# Mutating an antibody Fv against a DtxR-family repressor

The target is an iron (metal) dependent repressor of the DtxR family, from Eubacteriales.

Target sequence: MHSNESAEDYLEAILVLGTKLPVVRSVDVSNELGYKKSSVSIAMKNLREKKYITMTDAGYIYLTEEGKKIAESVYERHQFFTNILQELGVSKEIASKDACRIEHVISQESFEAIKNHFKK

Starting Fv, with VH and VL each numbered sequentially: VH: QVQLVQSGAEVKKPGASVKVSCKASGYSFTLYWMGWFRQAPGQGLEWIGDIHLYFDDINYNEIFKGKATMTADTSTNTAYMELSSLRSEDTAVYYCSRLGNNGQPEYWGQGTLVTVSS VL: DIQMTQRPDSLSASVGDRVTMSCKSSQSLYNSDYNINFLTWYQQKPGQPPKLLIYWASNRASGVPDRFSGSGSGTDFTFTISSLQPEDIATYYCQNTLNNRFTFGQGTKVEIK

Predicted structure:
Amino acid sequence: MHSNESAEDYLEAILVLGTKLPVVRSVDVSNELGYKKSSVSIAMKNLREKKYITMTDAGYIYLTEEGKKIAESVYERHQFFTNILQELGVSKEIASKDACRIEHVISQESFEAIKNHFKK
Amino acid sequence: QVQLVQSGAEVKKPGASVKVSCKASGYSFTLYWMGWFRQAPGQGLEWIGDIHLYFDDINYNEIFKGKATMTADTSTNTAYMELSSLRSEDTAVYYCSRLGNNGQPEYWGQGTLVTVSS
Amino acid sequence: DIQMTQRPDSLSASVGDRVTMSCKSSQSLYNSDYNINFLTWYQQKPGQPPKLLIYWASNRASGVPDRFSGSGSGTDFTFTISSLQPEDIATYYCQNTLNNRFTFGQGTKVEIK
Repeated sequence: MHSNESAEDYLEAILVLGTKLPVVRSVDVSNELGYKKSSVSIAMKNLREKKYITMTDAGYIYLTEEGKKIAESVYERHQFFTNILQELGVSKEIASKDACRIEHVISQESFEAIKNHFKK
Repeated sequence: QVQLVQSGAEVKKPGASVKVSCKASGYSFTLYWMGWFRQAPGQGLEWIGDIHLYFDDINYNEIFKGKATMTADTSTNTAYMELSSLRSEDTAVYYCSRLGNNGQPEYWGQGTLVTVSS
Repeated sequence: DIQMTQRPDSLSASVGDRVTMSCKSSQSLYNSDYNINFLTWYQQKPGQPPKLLIYWASNRASGVPDRFSGSGSGTDFTFTISSLQPEDIATYYCQNTLNNRFTFGQGTKVEIK
């Protein structure tokens, strides 16, 4: 559970930081997630091996197409659950925190079923 | 297939307000900055402000603070920019733009002409 | 805010000519943390929104022909069309994007003789 959550957290962070910063570096990911630099360094090596990211000689991180698909899926789940919980009367702070917990543990089948239920 | 479709042209009198809409499609609406710009006839571009809904981050050009208001509706993927206390020098084409991964205005709406005349 | 000054205001050239224009900023656009100059070049044709050509001073955007190039650093930047084509008639703008503040130059209008 923890290793999957960590990989998805890193990929989502890289995706979102990439829309805010000119380039994304390991230090930016460390700052965003609040993780130690050594942990981030190990995670970046793992994500490169799985071909979810590339890194330039300058240390710039880019998502591959595969990595981007994973990151966008996690992002979609986060936004969906945050919105739904707020519609049900949960505060934004609690809704976002709980959405982060739900987005990593739910199967794609369950997510699609819930999403379809709330379309109307 | 990123698309930004803006509301139609407006003719306003001085002192009125205008609200320009920008409906986004083809991408995750809250993930990217949405910027607003204007261009007076025969002149260059002027930045009004930008908004990032994921980070809840809003920036205004100092000239437009108190005059422009940017909002968004995530249920319809629509951004709005309202300009108040209109004067003749506010006559311009107003653009929304989604900023790219490099922080640059990358995709632009078709523009909305706002004409302010008595 | 960072002021952007373009020169010349307008120019005329023949098809095939090398066209050069400059953009000067009131402050350095260089960020040493990223080793990037935050300077962007746009093309705008009448009745159309701007089109991104060059970002970070020298990087061509996807689909932009090789004849367009940018160079320079700090406060002094140059945009070049190596061989002017009829479809390049437009106004060209430089833009500062440092610190999420966007200021544009006044533009350089390019015409065919």

All structures and changes in binding described here are predictions, not measurements.

Step 1. VH D57E raises computed binding. The aspartate has no lasting contact with the target, whereas the glutamate in this CDR-H2 position forms a salt bridge with target K20. The extra methylene probably lets the same charge reach the lysine. This design becomes the baseline.

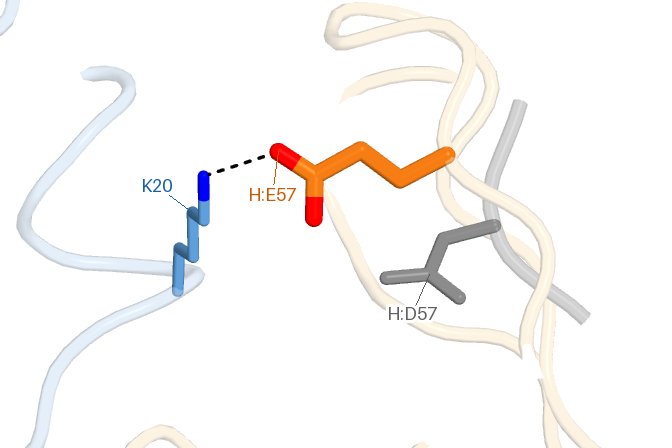
VH D57E beside target K20, with the old side chain in gray, the new one in orange and target residues in blue. Dashes in these pictures mark polar contacts in a single prediction; a bond that most other predictions lack is treated as absent in the text.

Step 2. VH P105G, in CDR-H3, outperforms the baseline in silico. Neither residue holds a contact with the target, but nearby VH N101 now lies against target T19 and L21 and hydrogen-bonds to the L21 backbone. In exchange, VH W33 loosens from target K20, and VL D33 and Y34 let go of target R25. Removing the proline ring may free the loop to settle differently. We keep the glycine.

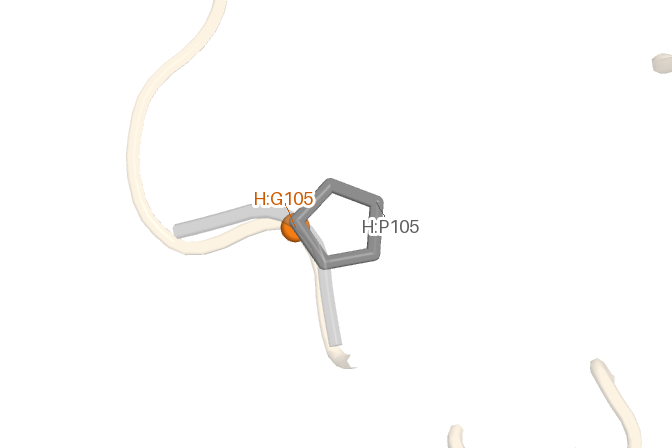
VH P105G, with the old binder laid onto the new pose and no target residue close enough to draw.

Step 3. VH Y54F/D56G with VL Y34L leaves computed binding about where it was. VH F54 covers target V16 and Y75 as the tyrosine did, VH G56 gives up the salt bridge to target K92, and VL L34 keeps target P22 but loses V23. The lost contacts seem to matter little, although the mutations could offset one another. The baseline stays.

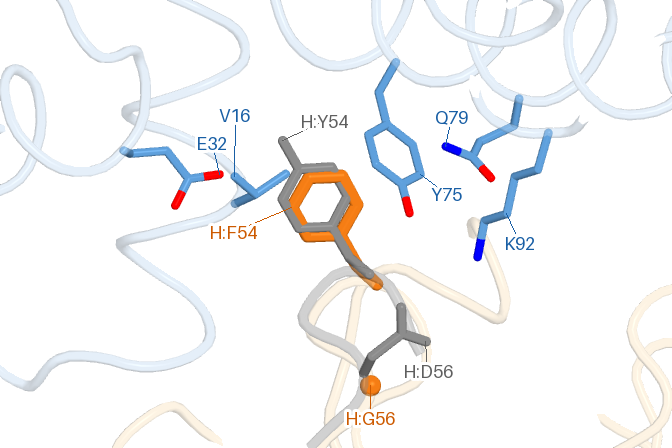
VH Y54F/D56G with target V16, E32, Y75, Q79 and K92.

Step 4. VH Y54L/F55I/G100Q ranks worse, and the Fv sits differently on the target. VH L54 trades target V16 for L15 while keeping Y75, and VH I55 meets target T19 instead of V16, L17 and K20. VH Q100 finds no partner where the glycine grazed T19. CDR-H1 also moves toward target K68 and E72, costing VH T30 its hydrogen bonds to target Y75 and Q79. The aromatic pair may help set the orientation, but no single mutation can be blamed, and none is kept.

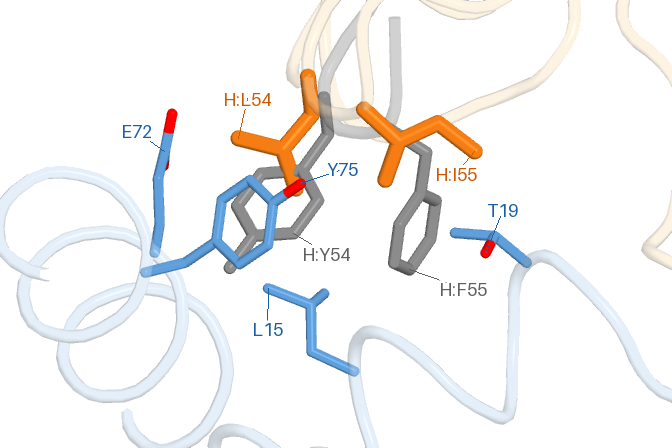
VH Y54L/F55I with target L15, T19, E72 and Y75, the old binder laid onto the new pose.

Step 5. VH N101K with VL Y34M/I36L is expected to reduce affinity sharply, and is dropped. The complex cannot be modelled reliably, so only the old contacts guide us. VH N101 bonds to the backbone of target L21 and P22, VL Y34 rests on P22 and V23, and VL I36 skims P22. All these mutations bear on the same target loop, and disturbing it from both chains may be too much.

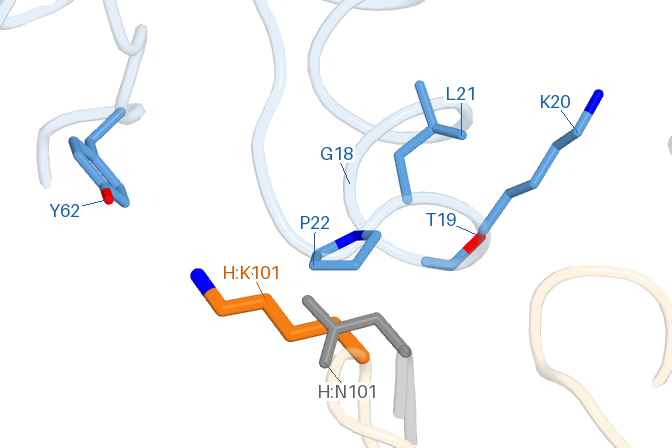
VH N101K with target G18, T19, K20, L21, P22 and Y62.

Step 6. With VH Y54T, the design ranks level with the baseline. Threonine still touches target V16 and replaces the ring's contact with target Y75 by a hydrogen bond. An aromatic ring is apparently not required here, since a small side chain with a methyl and a hydroxyl can serve both partners. The baseline keeps its tyrosine.

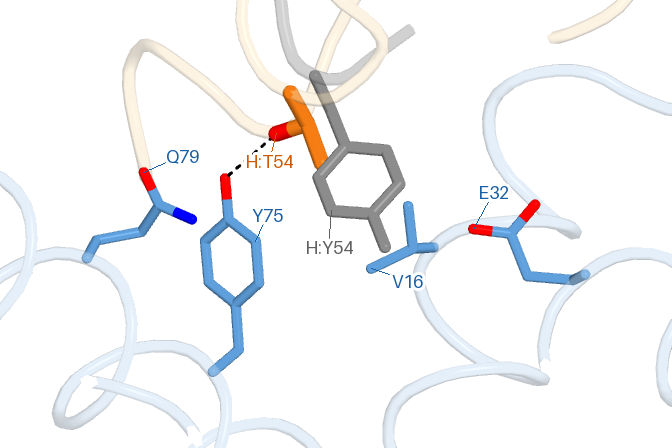
VH Y54T with target V16, E32, Y75 and Q79.

Step 7. Computed binding goes down with VH L31V, in CDR-H1. Leucine nestles among target L15, V16, T19 and Y75, with backbone hydrogen bonds to T19 and Y75. Valine loses the packing against T19 and the bond to Y75, and new contacts from VH T30 to target Y75 and VH T74 to target N83 do not compensate. Branching so close to the backbone may hinder the loop's approach to the helices. Leucine stays.

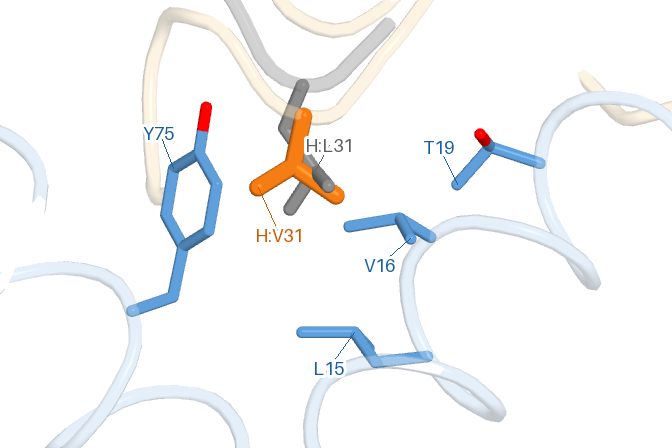
VH L31V with target L15, V16, T19 and Y75.

Step 8. VH S28D/L31K with VL Y34D underperforms badly in silico, and yields no trustworthy structure. In the baseline, VH S28 touches target Y75, VH L31 occupies the patch around target L15 and V16, and VL Y34 covers target P22 and V23. Putting charges on these largely nonpolar surfaces is probably costly, though their shares cannot be separated. We discard the set.

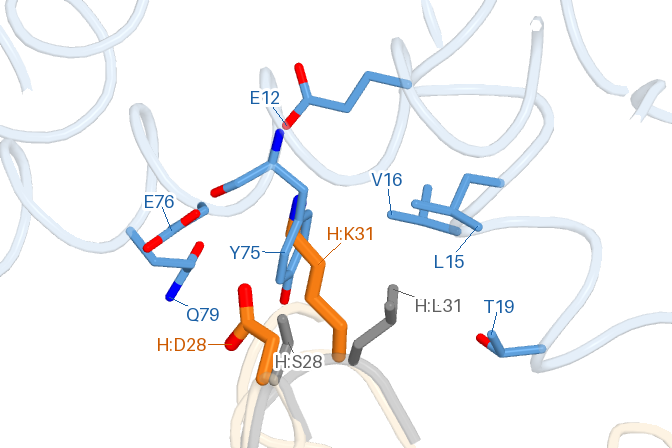
VH S28D/L31K laid onto the earlier design's pose, with target E12, L15, V16, T19, Y75, E76 and Q79.

Step 9. VH Y54D ranks far worse, with no dependable placement of the Fv. Since threonine is tolerated, losing the ring is unlikely to be the cause. More plausibly, a carboxylate is expensive to bury against target V16 and Y75 and is repelled by nearby target E32. The baseline is unchanged.

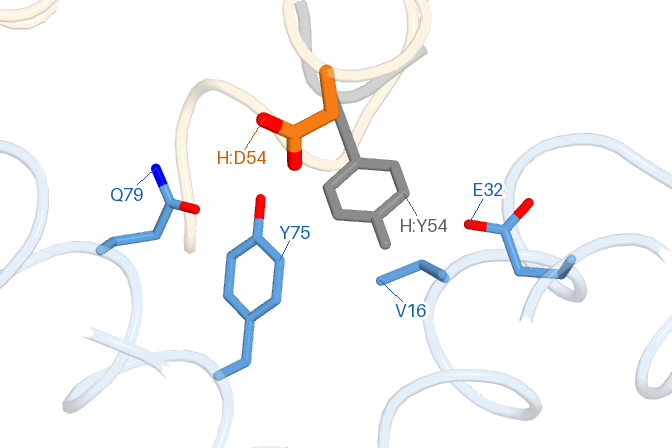
VH Y54D laid onto the earlier design's pose, with target V16, E32, Y75 and Q79.

Step 10. VH W33N/F55V/N101D lowers computed binding steeply and is set aside. The binding mode becomes too uncertain to read. In the baseline, VH W33 only brushes target T19 and K20, VH F55 covers target V16, L17 and K20, and VH N101 bonds to the following loop. Shrinking both aromatics while swapping an amide for a charge may leave this helix end poorly held.

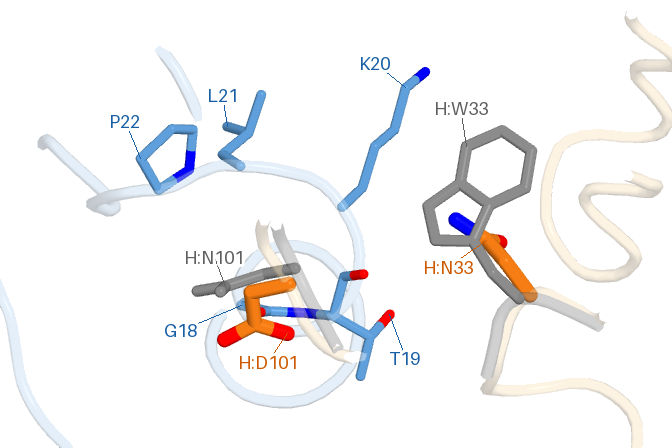
VH W33N/N101D laid onto the earlier design's pose, with target G18, T19, K20, L21 and P22.

Step 11. VH T30H is expected to reduce affinity greatly. The threonine hydrogen-bonds to target Y75 and Q79, while histidine makes only glancing contact with either. The imidazole is polar too, but is probably too large to put its bonding atoms where the hydroxyl sat. We retain threonine.

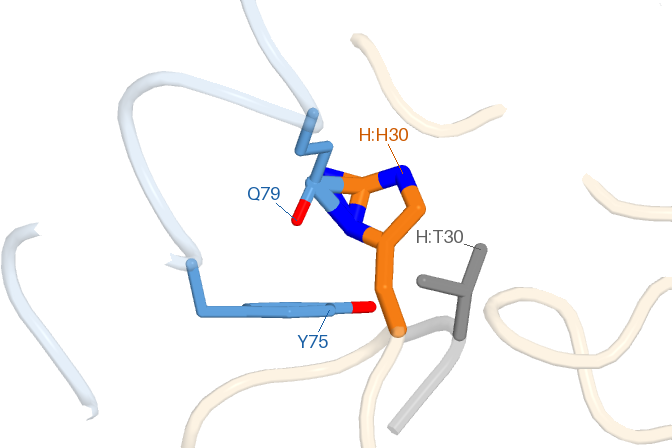
VH T30H with target Y75 and Q79.

Step 12. VH W33Y ranks better. Where tryptophan only skirts target T19 and K20, tyrosine rests properly against K20. The smaller ring may fit more easily along the aliphatic stretch of the lysine. This is the new baseline.

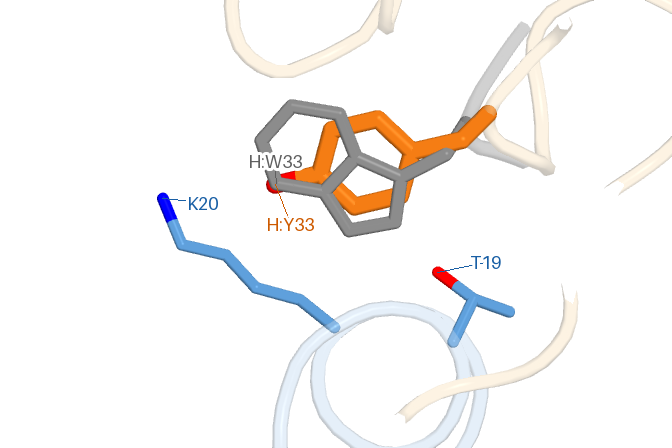
VH W33Y with target T19 and K20.

Step 13. VH Y54L with VL Y34D/F38V falls far below the baseline in silico, and no reliable complex emerges. VH Y54 had been touching target V16 and Y75 and, in this baseline, hydrogen-bonding to target E32. VL Y34 and F38 both lay against target P22. Aromatic rings suit proline well, so removing both may contribute, but the VH change confounds that reading. Nothing is carried forward.

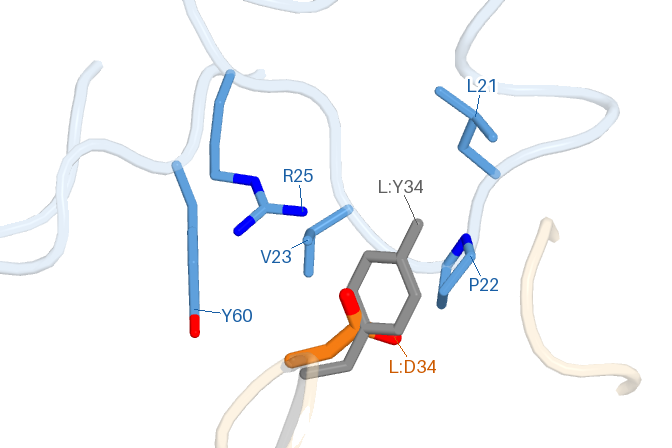
VL Y34D with target L21, P22, V23, R25 and Y60.

Step 14. VH N101D, now on its own, lowers computed binding. The asparagine hydrogen-bonds to the backbone of target G18, L21 and P22. Aspartate still touches target T19 through P22 but makes none of those bonds. A helix end exposes carbonyl oxygens, which an amide can donate to and a carboxylate would probably repel. The mutation is not kept.

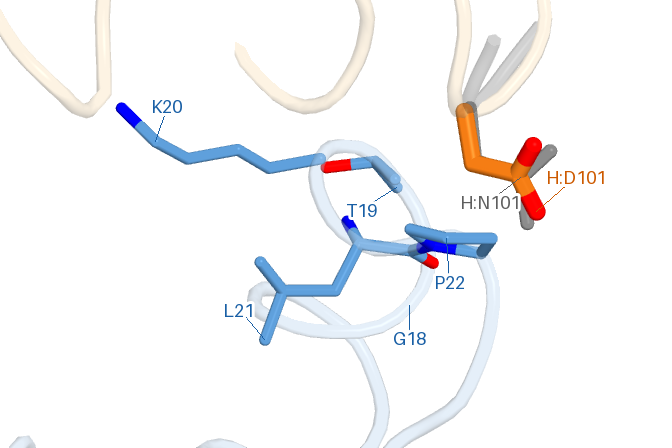
VH N101D with target G18, T19, K20, L21 and P22.

Step 15. VH S28N/L99K/N101M is expected to enhance affinity. VH N28 touches target Y75 as serine did, and position 99 stays out of contact. VH M101 exchanges the backbone bonds for packing against target L15, G18 and T19. Meanwhile VH N102 bonds to the target P22 backbone and meets target Y62, and VL D33 gains a salt bridge to target R25. These gains apparently outweigh the lost links from VH T30, Y33 and Y54 to target Q79, K20 and E32, respectively. No mutation can take sole credit, and all three enter the baseline.

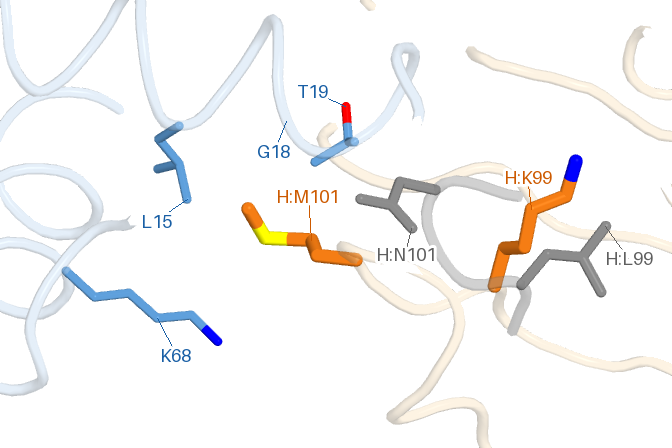
VH L99K/N101M with target L15, G18, T19 and K68, the old binder laid onto the new pose.

Step 16. VH Y32N underperforms in silico. The tyrosine lies against target T19, which asparagine scarcely reaches. VH M101 also slides from target L15 and G18 toward K20 and L21, and VH N102 loses its bond to the target P22 backbone. The ring may therefore both cover T19 and brace CDR-H3. It stays in the baseline.

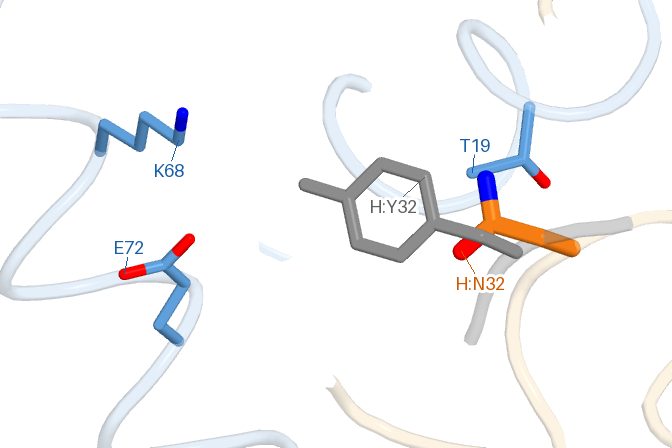
VH Y32N with target T19, K68 and E72.

Step 17. VH L31G makes no clear difference to computed binding. Glycine abandons the packing against target L15, V16, T19 and Y75, but keeps the backbone bond to T19 and restores the one to Y75, which this baseline lacks. VH N28 also gains hydrogen bonds to target E72 and contact with E76. Read alongside valine, this suggests that a close backbone approach can make up for lost side-chain burial. The baseline retains leucine.

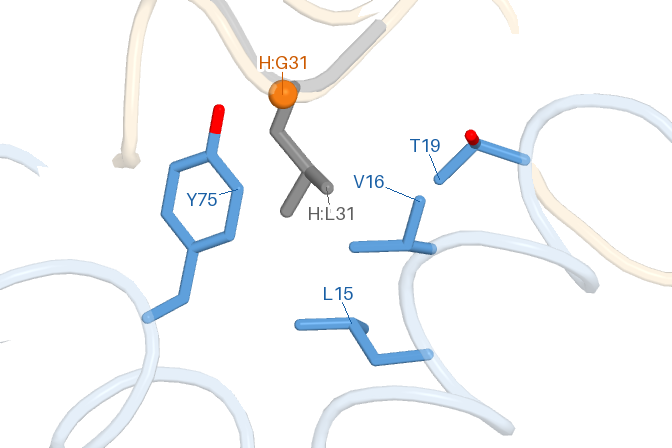
VH L31G with target L15, V16, T19 and Y75.

The best design overall comes from step 15. It carries VH S28N/W33Y/D57E/L99K/N101M/P105G with VL unchanged, ranks far better than the start, and has a confidently predicted interface.

Final Fv: VH: QVQLVQSGAEVKKPGASVKVSCKASGYNFTLYYMGWFRQAPGQGLEWIGDIHLYFDEINYNEIFKGKATMTADTSTNTAYMELSSLRSEDTAVYYCSRKGMNGQGEYWGQGTLVTVSS VL: DIQMTQRPDSLSASVGDRVTMSCKSSQSLYNSDYNINFLTWYQQKPGQPPKLLIYWASNRASGVPDRFSGSGSGTDFTFTISSLQPEDIATYYCQNTLNNRFTFGQGTKVEIK

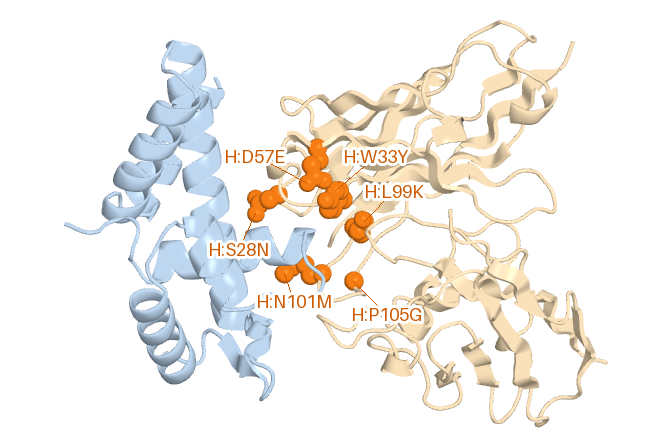
The final complex, with the target in pale blue, the binder in pale orange and side chains that differ from the start as orange spheres.

The predictions favor a binder that covers the helical patch of target L15, V16, T19 and Y75 with uncharged residues. They prefer a small hydroxyl at VH 30 for target Y75, and an aromatic ring at VH 32 for target T19, which VH H52 also hydrogen-bonds. VH 31 takes leucine or glycine with its backbone bonded to T19, and VH 54 takes tyrosine or threonine. Around target K20, they favor glutamate at VH 57 and tyrosine at VH 33, although the latter's contact does not persist. VH F55 sits here too, and is only ever replaced alongside other mutations.

In CDR-H3, the models favor glycine at VH 105 and a neutral residue at VH 101, either asparagine for backbone bonds or, with its companion mutations, methionine for packing. The adjoining target loop is held by VH N102 and VL Y34 and F38 around P22, and by VL D33 at R25, though none is tested alone. The changes to avoid, by these predictions, are aspartate at VH 54 or 101, histidine at VH 30, valine at VH 31, asparagine at VH 32, and stripping several interface aromatics at once.